Interviewer: The target is an HNH endonuclease, or possibly one domain of it: MTALTFFDTISCIEIKEIQMEKYNVKLMNNEKGYLNSFKNELGEKFLFLGFKEERNNFKSEFTKEEIKAIDERYLEFIEEI

The starting binder is an antibody Fv: VH: QVQLVQSGAEVKKPGSSVKVSCKASGGSISNLIISWVRQAPGQGLEWMGWIKQSKGKTNYAQKFQGRVIITADESSNTAYMELNSLKSEDTAVYYCAKLGVERSKAWDIVIGAYFDIWGQGTMVTVSS VL: DIVLTQTPLSLPVSLGDQASISCRSSQSLLNYLGNSFLHWYLQKPGQSPKLLIYKASDRFSGVPDRFSGSGSGTDFTLKISRVEAEDLGVYFCSQQDFYGISTFGAGTKLELK

Modelled complex:
């Protein structure tokens, strides 16, 4: 195995490792039933139900790690993006 | 517990300025979120703005932007609200109030924010 | 901006009556736990406002249990099971947004007939 082939393999692995899979969390059966978060200028964090699509600096896509930290029961309501 | 004590009543002429003080006890003013709310005679409550000095942040209602300056002085443990270019419509009782913020353990999420402590109010009368 | 509409604006009562005050929000006030960011304040004559109910239904410290709040999302009610003289004054509903901007309902004056 050449040095170039080795670095190519490592680069692919590193790209995969930094691309964390993200999910929507659907808690109510309507268009505004998705978990959203917002962090204001004071660093205060808010969670609320809103749209599936991210808008107004609202975060609606979460990793499983983030979802578990909020409430592990929400892992039952994830949807693939 | 935190208490807020305001300066005394003031009588002002149109076009002048007023600076109302709000002294805290039982907590550091710089770590509190202090809001100013006014009430014209016989009228409802009107939010003017807030300060959190430890973060260097203020926020003003659009109606008062350019006329209001909210500050705080850690050494005297006192917040101030200065309203410039006074008009007769600015005759009101001015309150300072502490915004209490309730947070969850998980992810430190705000789960409630409400005015839990109010100052006694300062009457400002603007008349020619 | 979020608008809070209170009804009625004036509520004449006799002591011992039940009183009911409504507040409607132009936008949902629900948080992710199903609680609502709606609060009630009482301003007695000649006094500053005091927190009465927070998060729609939680009584603040020292508030008698004859006060109860209910509702969720956009429609909220404050009830007083048996009005006492110390309950007279103006009741305001209020909310805080994510930026700390507060809005208040116009107020409901609870007064003797």
């Amino acid at each position: 195995m050449t040095a170039l082939t080795f670095f190519d393999t490592i680069s692919c692995i590193e790209i995969k490792e930094i691309q964390m899979e993200k999910y929507n969390v659907k808690l109510m059966n309507n268009e505004k039933g998705y978990l959203n978060s917002f962090k204001n200028e004071l660093g205060e964090k808010f969670l609320f139900l809103g749209f599936k699509e991210e808008r107004n600096n609202f975060k609606s896509e979460f990793t499983k790690e983030e979802i578990k930290a909020i409430d592990e029961r929400y892992l039952e309501f994830i949807e693939e993006i | 517990q935190v208490q807020l004590v305001q300066s005394g009543a003031e009588v002002k002429k149109p076009g002048s300025s007023v600076k109302v003080s709000c002294k805290a006890s039982g907590g550091s003013i710089s770590n509190l979120i202090i809001s100013w709310v006014r009430q014209a005679p016989g009228q409802g409550l009107e939010w003017m703005g807030w300060i959190k000095q430890s973060k260097g942040k203020t926020n003003y209602a659009q109606k008062f932007q350019g006329r209001v300056i909210i500050t705080a002085d850690e050494s005297s443990n006192t917040a101030y609200m200065e309203l410039n270019s006074l008009k007769s419509e600015d005759t009101a009782v001015y309150y300072c109030a502490k915004l209490g913020v309730e947070r969850s353990k998980a992810w430190d999420i705000v789960i409630g924010a409400y005015f839990d402590i109010w100052g006694q109010g300062t009457m400002v009368t603007v008349s020619s | 901006d979020i608008v809070l509409t209170q009804t009625p604006l004036s509520l004449p009562v006799s002591l011992g009556d039940q009183a009911s005050i409504s507040c409607r929000s132009s936008q949902s006030l629900l948080n992710y736990l199903g609680n609502s960011f709606l609060h009630w304040y009482l301003q007695k004559p000649g006094q500053s406002p005091k927190l009465l109910i927070y998060k729609a239904s939680d009584r603040f410290s020292g508030v008698p249990d004859r006060f109860s709040g209910s509702g969720s999302g956009t429609d909220f009610t404050l009830k007083i099971s048996r009005v006492e003289a110390e309950d007279l004054g103006v009741y305001f509903c209020s909310q805080q947004d994510f930026y700390g901007i507060s809005t208040f309902g116009a107020g409901t004056k609870l007064e003797l007939k």

Where do they meet?

Designer: Numbering each chain sequentially, the site centres on target strand residues Phe38 and Glu44 to Phe48, with Leu42 in a loop and Ile70 and Tyr74 in helices nearby. All structures and binding outcomes here are computed predictions, not measurements. Each variant is compared with the template, the best design so far.

Interviewer: What does heavy-chain Ile109Lys do? This CDR-H3 isoleucine lies against target Lys45, Phe46 and Leu47.

Designer: It ranks far worse, and no reliable binding arrangement emerges. The replacement probably forces a positive charge into a hydrophobic contact, next to the target's own lysine.

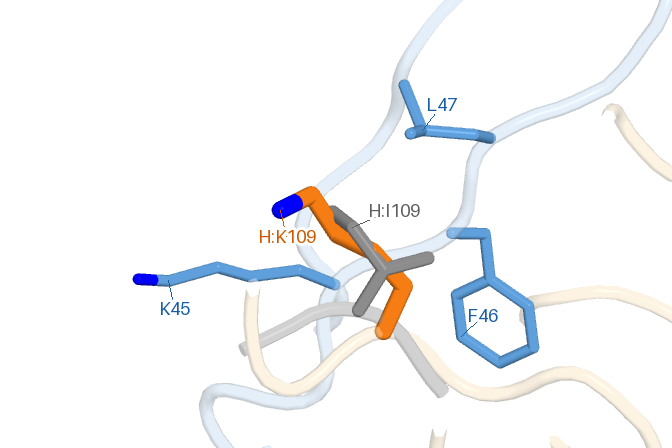
Heavy-chain Ile109Lys beside target Lys45, Phe46 and Leu47, with the old side chain gray, the new one orange and target residues blue. Only one of the repeated predictions is pictured each time, with dashes for its possible hydrogen bonds; the text follows the consensus of the predictions, so the two can differ.

Interviewer: And light-chain Tyr32Glu with Phe98Pro? Tyr32 touches target Leu47 and Tyr74, with a backbone hydrogen bond to Leu47. Phe98 meets target Phe38, Phe46, Phe48 and Phe58, and its backbone bonds to Asn40.

Designer: The pair ranks far worse, leaving the docking uncertain. Glutamate may suit the nonpolar surface poorly, while proline has little reach and no backbone NH. Either could be responsible.

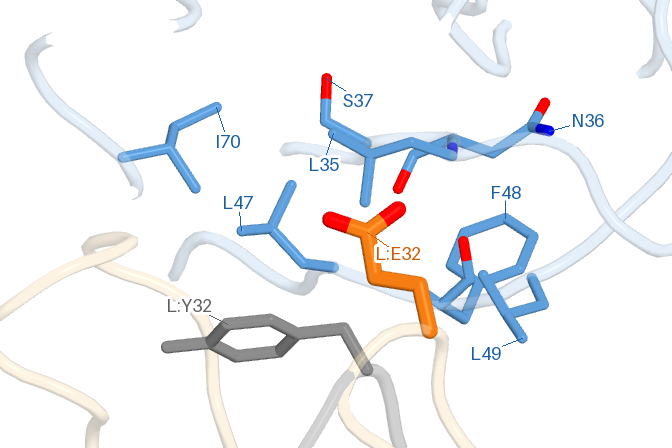
Light-chain Tyr32Glu, laid onto the earlier pose, near target Leu47, Phe48 and Leu49.

Interviewer: Light-chain Tyr99 rests against target Phe38. How does Tyr99Val fare?

Designer: Worse than the template, with no dependable placement. Valine, short and branched near the backbone, may not reach the phenylalanine ring.

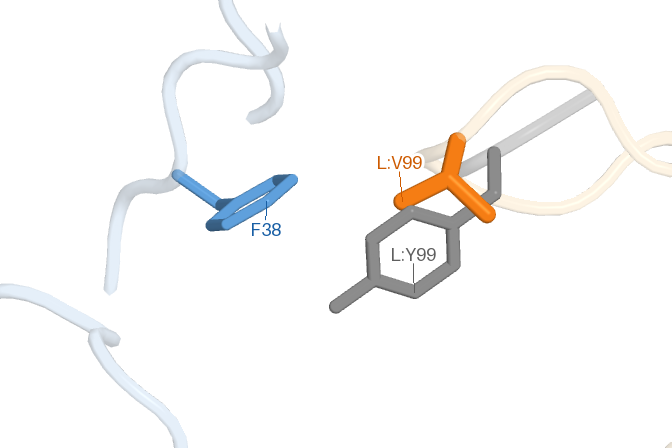
Light-chain Tyr99Val beside target Phe38.

Interviewer: What about heavy-chain Thr58Lys, where threonine only grazes target Glu41?

Designer: The ranking hardly moves. Lysine makes no lasting contact, so an opposite charge nearby does not guarantee a salt bridge. The template stays.

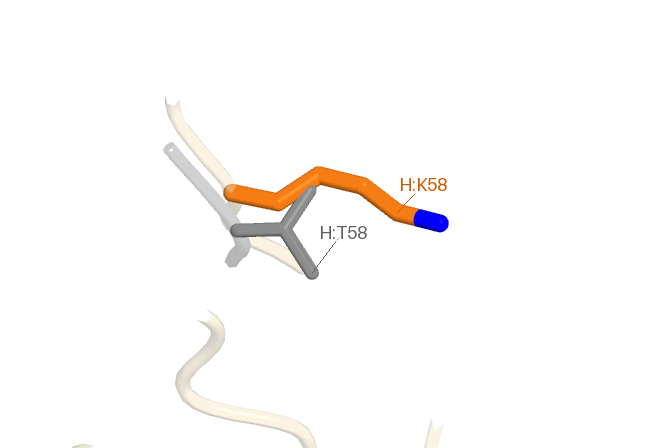
Heavy-chain Thr58Lys, with no target residue close enough to show.

Interviewer: Light-chain Leu30 brushes target Phe48. What happens with Leu30Gly?

Designer: This variant ranks better and becomes the template. Glycine has no regular contact with the target, but heavy-chain Trp107 gains one with target Lys45. Perhaps a more flexible CDR-L1 lets the antibody settle differently; the contacts leave the cause open.

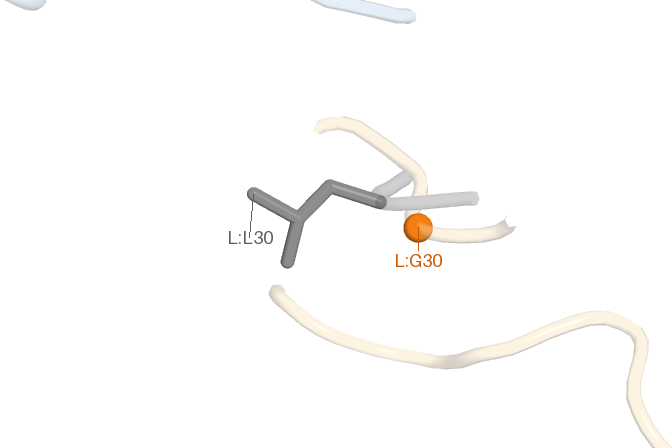
Light-chain Leu30Gly, with no target residue within drawing distance.

Interviewer: Take heavy-chain Lys57Tyr with light-chain Asn31Leu. The lysine leans on target Leu42, and the asparagine skims Leu47.

Designer: Together they rank far worse, and the complex cannot be placed with confidence. Tyrosine might crowd the target loop, or losing asparagine might reshape CDR-L1, but the effects cannot be separated.

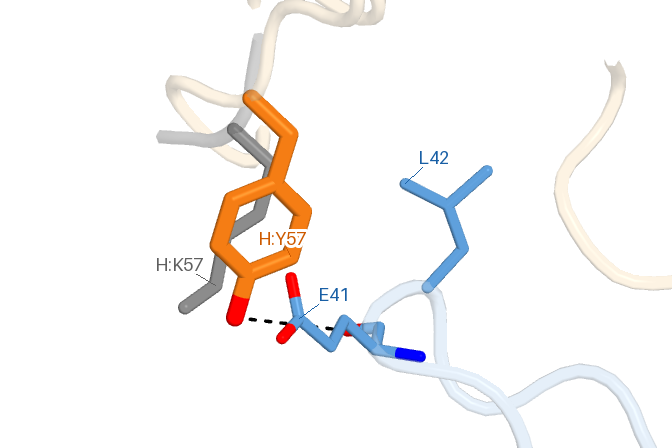
Heavy-chain Lys57Tyr near target Glu41 and Leu42.

Interviewer: How about heavy-chain Val101Ile with Asp108Leu? The old residues lightly touch target Glu44 and Lys45, respectively.

Designer: That ranks worse. Both contacts remain faint, so the added hydrophobic bulk finds little to cover. Losing a negative charge near Lys45 may contribute.

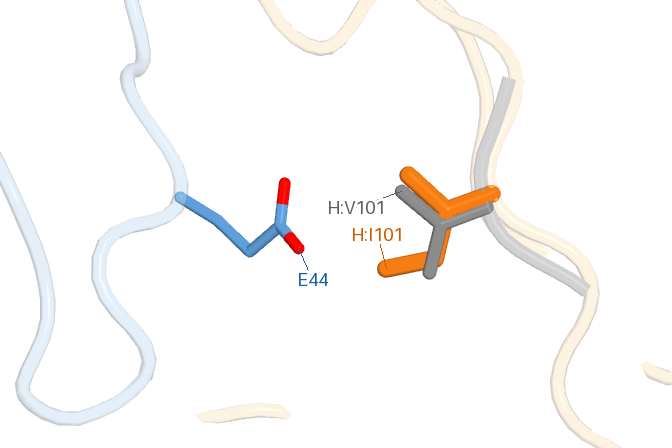
Heavy-chain Val101Ile near target Glu44.

Interviewer: What does light-chain Phe98Met do at the target's phenylalanine cluster?

Designer: It ranks better, giving a new template. Methionine keeps the contacts with Phe38, Phe46, Phe48 and Phe58 and the backbone bond to Asn40, while heavy-chain Trp107 now reaches target Phe62. A flexible hydrophobic chain may fit among those rings more easily than another rigid ring.

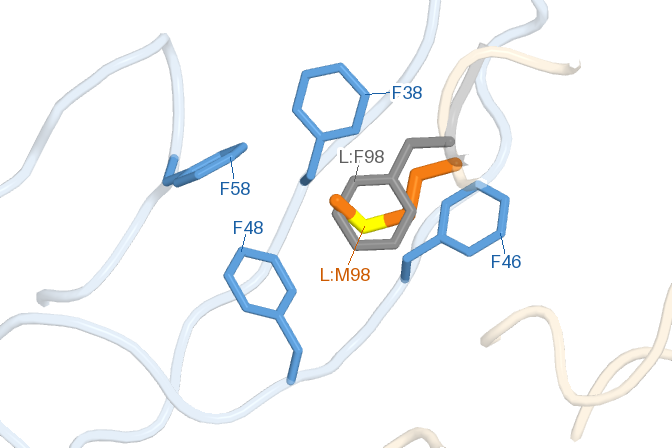
Light-chain Phe98Met among target Phe38, Phe46, Phe48 and Phe58.

Interviewer: Heavy-chain Ala106 sits at the fringe of target Ala69. And Ala106Asp?

Designer: The variant ranks worse. Aspartate finds no stable partner, and neighbouring heavy-chain Trp107 loses contact with target Phe62 and Glu66. Repulsion from Glu66 could be nudging the loop away.

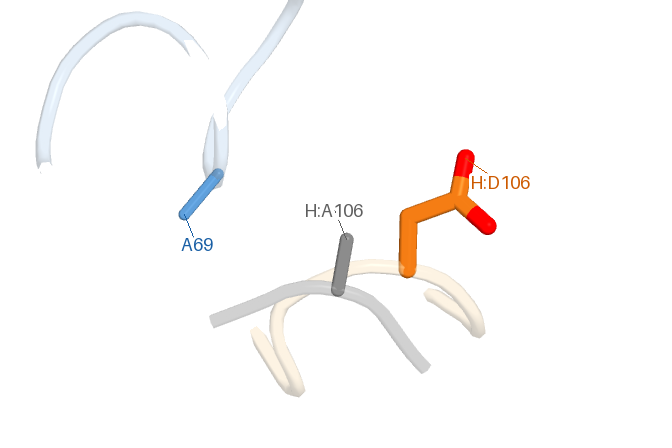
Heavy-chain Ala106Asp near target Ala69.

Interviewer: What of heavy-chain Lys52Met with light-chain Leu33His? The originals contact target Leu42 and Leu47, respectively.

Designer: They rank far worse. Methionine still meets Leu42, but histidine only brushes target Leu47, Asp71 and Tyr74, and heavy-chain Trp107 again loses Phe62 and Glu66. Poorer hydrophobic cover of Leu47 is a plausible cause, though neither replacement appears alone.

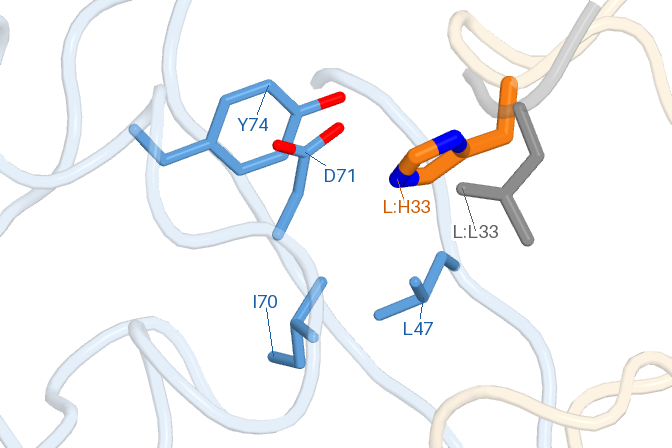
Light-chain Leu33His near target Leu47, Ile70, Asp71 and Tyr74.

Interviewer: Heavy-chain Trp50 also lies against target Leu42. How does Trp50Pro compare?

Designer: It ranks about the same, so the template is kept. Proline still touches Leu42. Heavy-chain Lys57 lets go of that leucine, but heavy-chain Ile33 picks up Leu42 and Glu44, and heavy-chain Lys52 forms a salt bridge with Glu44. The neighbours seem to compensate for the missing ring.

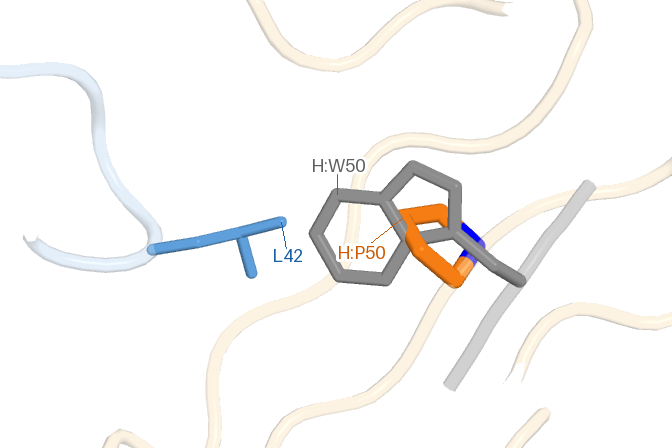
Heavy-chain Trp50Pro beside target Leu42.

Interviewer: Consider light-chain Tyr32Ala with Gly100Phe. In this template Tyr32 contacts target Leu27, Leu49 and Tyr74, while Gly100 has no consistent partner.

Designer: The combination ranks better and takes over as the template. Ala32 nestles against target Leu47 and Phe48, regaining the backbone bond to Leu47 and making another to Tyr74. Phe100 covers target Leu42, Glu44 and Phe46. Elsewhere, heavy-chain Ile33 gains Leu42, while heavy-chain Trp107 loses Phe62 and light-chain Phe37 loses Phe46. The new ring likely fills an empty space, and alanine may let the backbones approach, but the credit belongs to the pair.

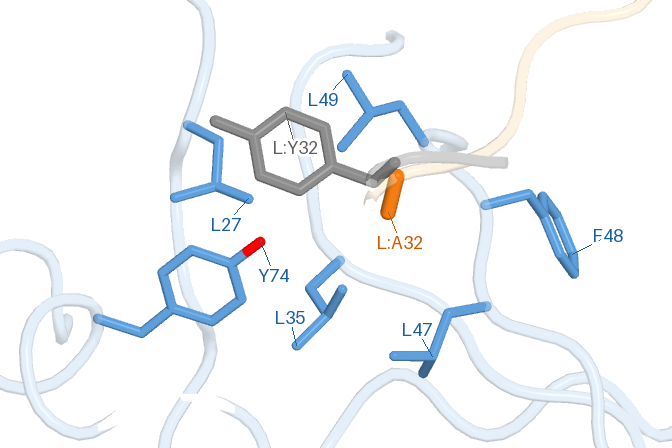
Light-chain Tyr32Ala near target Leu27, Leu47, Phe48, Leu49 and Tyr74.

Interviewer: And light-chain Ala32Leu, at that same spot by target Leu47, Phe48 and Tyr74?

Designer: It ranks level with the template, which stays. Leucine contacts Leu47, Phe48 and Leu49, but the backbone bonds drop out and light-chain Leu33 loses Leu47. Heavy-chain Trp107 gains Lys45, and light-chain Phe37 regains Phe46. The gains and losses apparently cancel.

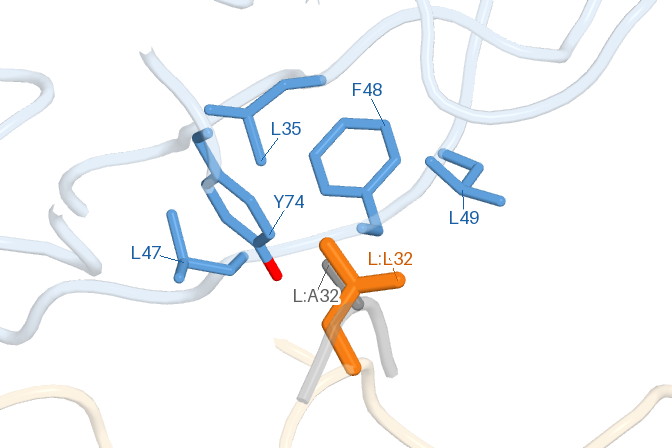
Light-chain Ala32Leu near target Leu47, Phe48, Leu49 and Tyr74.

Interviewer: Heavy-chain Ile33 touches target Leu42, and light-chain Tyr99 touches Phe38. What comes of Ile33Val with Tyr99Leu?

Designer: No real change in rank, and neither is carried forward. Valine's contact with Leu42 thins, leucine holds Phe38, and heavy-chain Trp107 recovers Phe62. Light-chain position 99 may need reach more than a ring, although the earlier valine there sits in a different template.

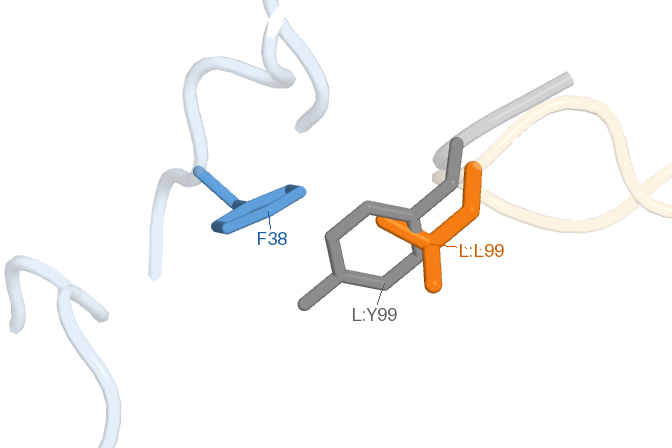
Light-chain Tyr99Leu beside target Phe38.

Interviewer: What about light-chain Asp58Asn, where the aspartate has no persistent contact with the target?

Designer: The ranking is essentially unchanged. Asparagine stays clear too, so this CDR-L2 charge seems to matter little.

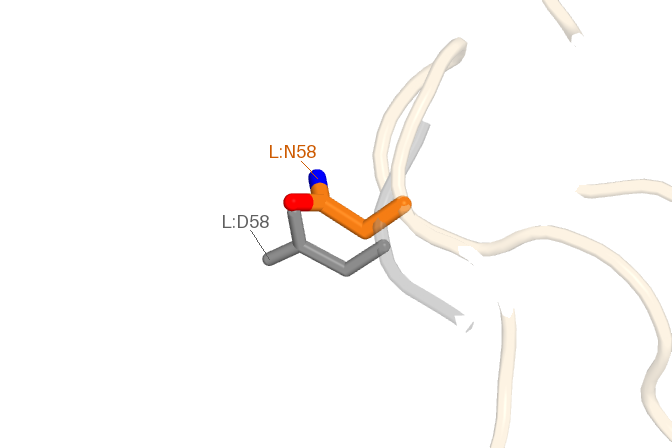
Light-chain Asp58Asn, with no target residue near enough to draw.

Interviewer: And light-chain Ser102Thr, at another position without a regular target partner?

Designer: It ranks alongside the template, which is retained. Threonine's extra methyl group finds nothing on the target to engage.

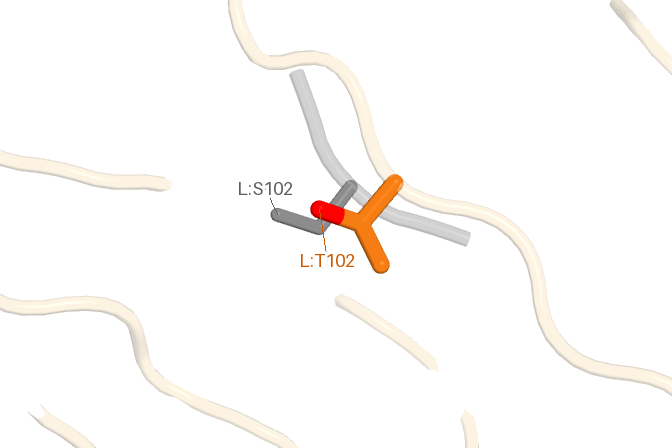
Light-chain Ser102Thr, with no target residue in range.

Interviewer: Light-chain Phe100 covers target Leu42, Glu44 and Phe46. What does Phe100Asp do?

Designer: That variant ranks far worse. The antibody docks another way, with aspartate against target Lys32 and Phe51, forming a salt bridge to the lysine. At the original site it would presumably repel Glu44 and leave hydrophobic surface uncovered.

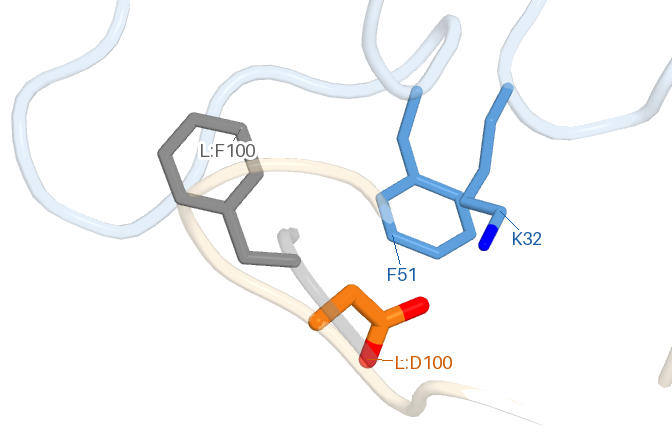
Light-chain Phe100Asp near target Lys32 and Phe51, with the old binder laid onto the new pose.

Interviewer: Which design is best overall?

Designer: The one with light-chain Leu30Gly, Tyr32Ala, Phe98Met and Gly100Phe, and an unchanged heavy chain. It ranks far better than the start, with a confidently predicted interface.

Its sequence is: VH: QVQLVQSGAEVKKPGSSVKVSCKASGGSISNLIISWVRQAPGQGLEWMGWIKQSKGKTNYAQKFQGRVIITADESSNTAYMELNSLKSEDTAVYYCAKLGVERSKAWDIVIGAYFDIWGQGTMVTVSS VL: DIVLTQTPLSLPVSLGDQASISCRSSQSLGNALGNSFLHWYLQKPGQSPKLLIYKASDRFSGVPDRFSGSGSGTDFTLKISRVEAEDLGVYFCSQQDMYFISTFGAGTKLELK

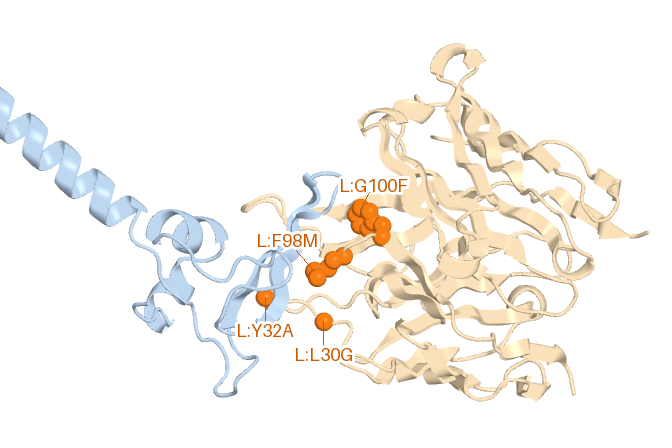
The final complex, with the target pale blue, the binder pale orange and side chains that differ from the start as orange spheres.

Interviewer: So what does this target want from a binder?

Designer: The predictions favor hydrophobic cover of its strands, anchored by backbone hydrogen bonds. Heavy-chain Trp107, Ile109 and Val110 line target Glu44 to Leu47, with Trp107 and Val110 bonding to Lys45, while heavy-chain Arg103 pairs with Glu44. CDR-H2 surrounds target Leu42 and can spare the ring of heavy-chain Trp50.

On the light-chain side, they favor flexible methionine at 98 in the phenylalanine cluster, tyrosine or leucine at 99 against Phe38, and phenylalanine at 100 over Leu42 and Phe46. CDR-L1 does well with glycine at 30, alanine or leucine at 32, and leucine at 33 by Leu47.

They disfavor lysine at heavy-chain 109, aspartate at heavy-chain 106 or light-chain 100, and valine at light-chain 99. Glutamate at light-chain 32, proline at 98 and histidine at 33 are also suspect, though each appears only in a pair. Above all, the predictions favor keeping charges off the target's hydrophobic surface.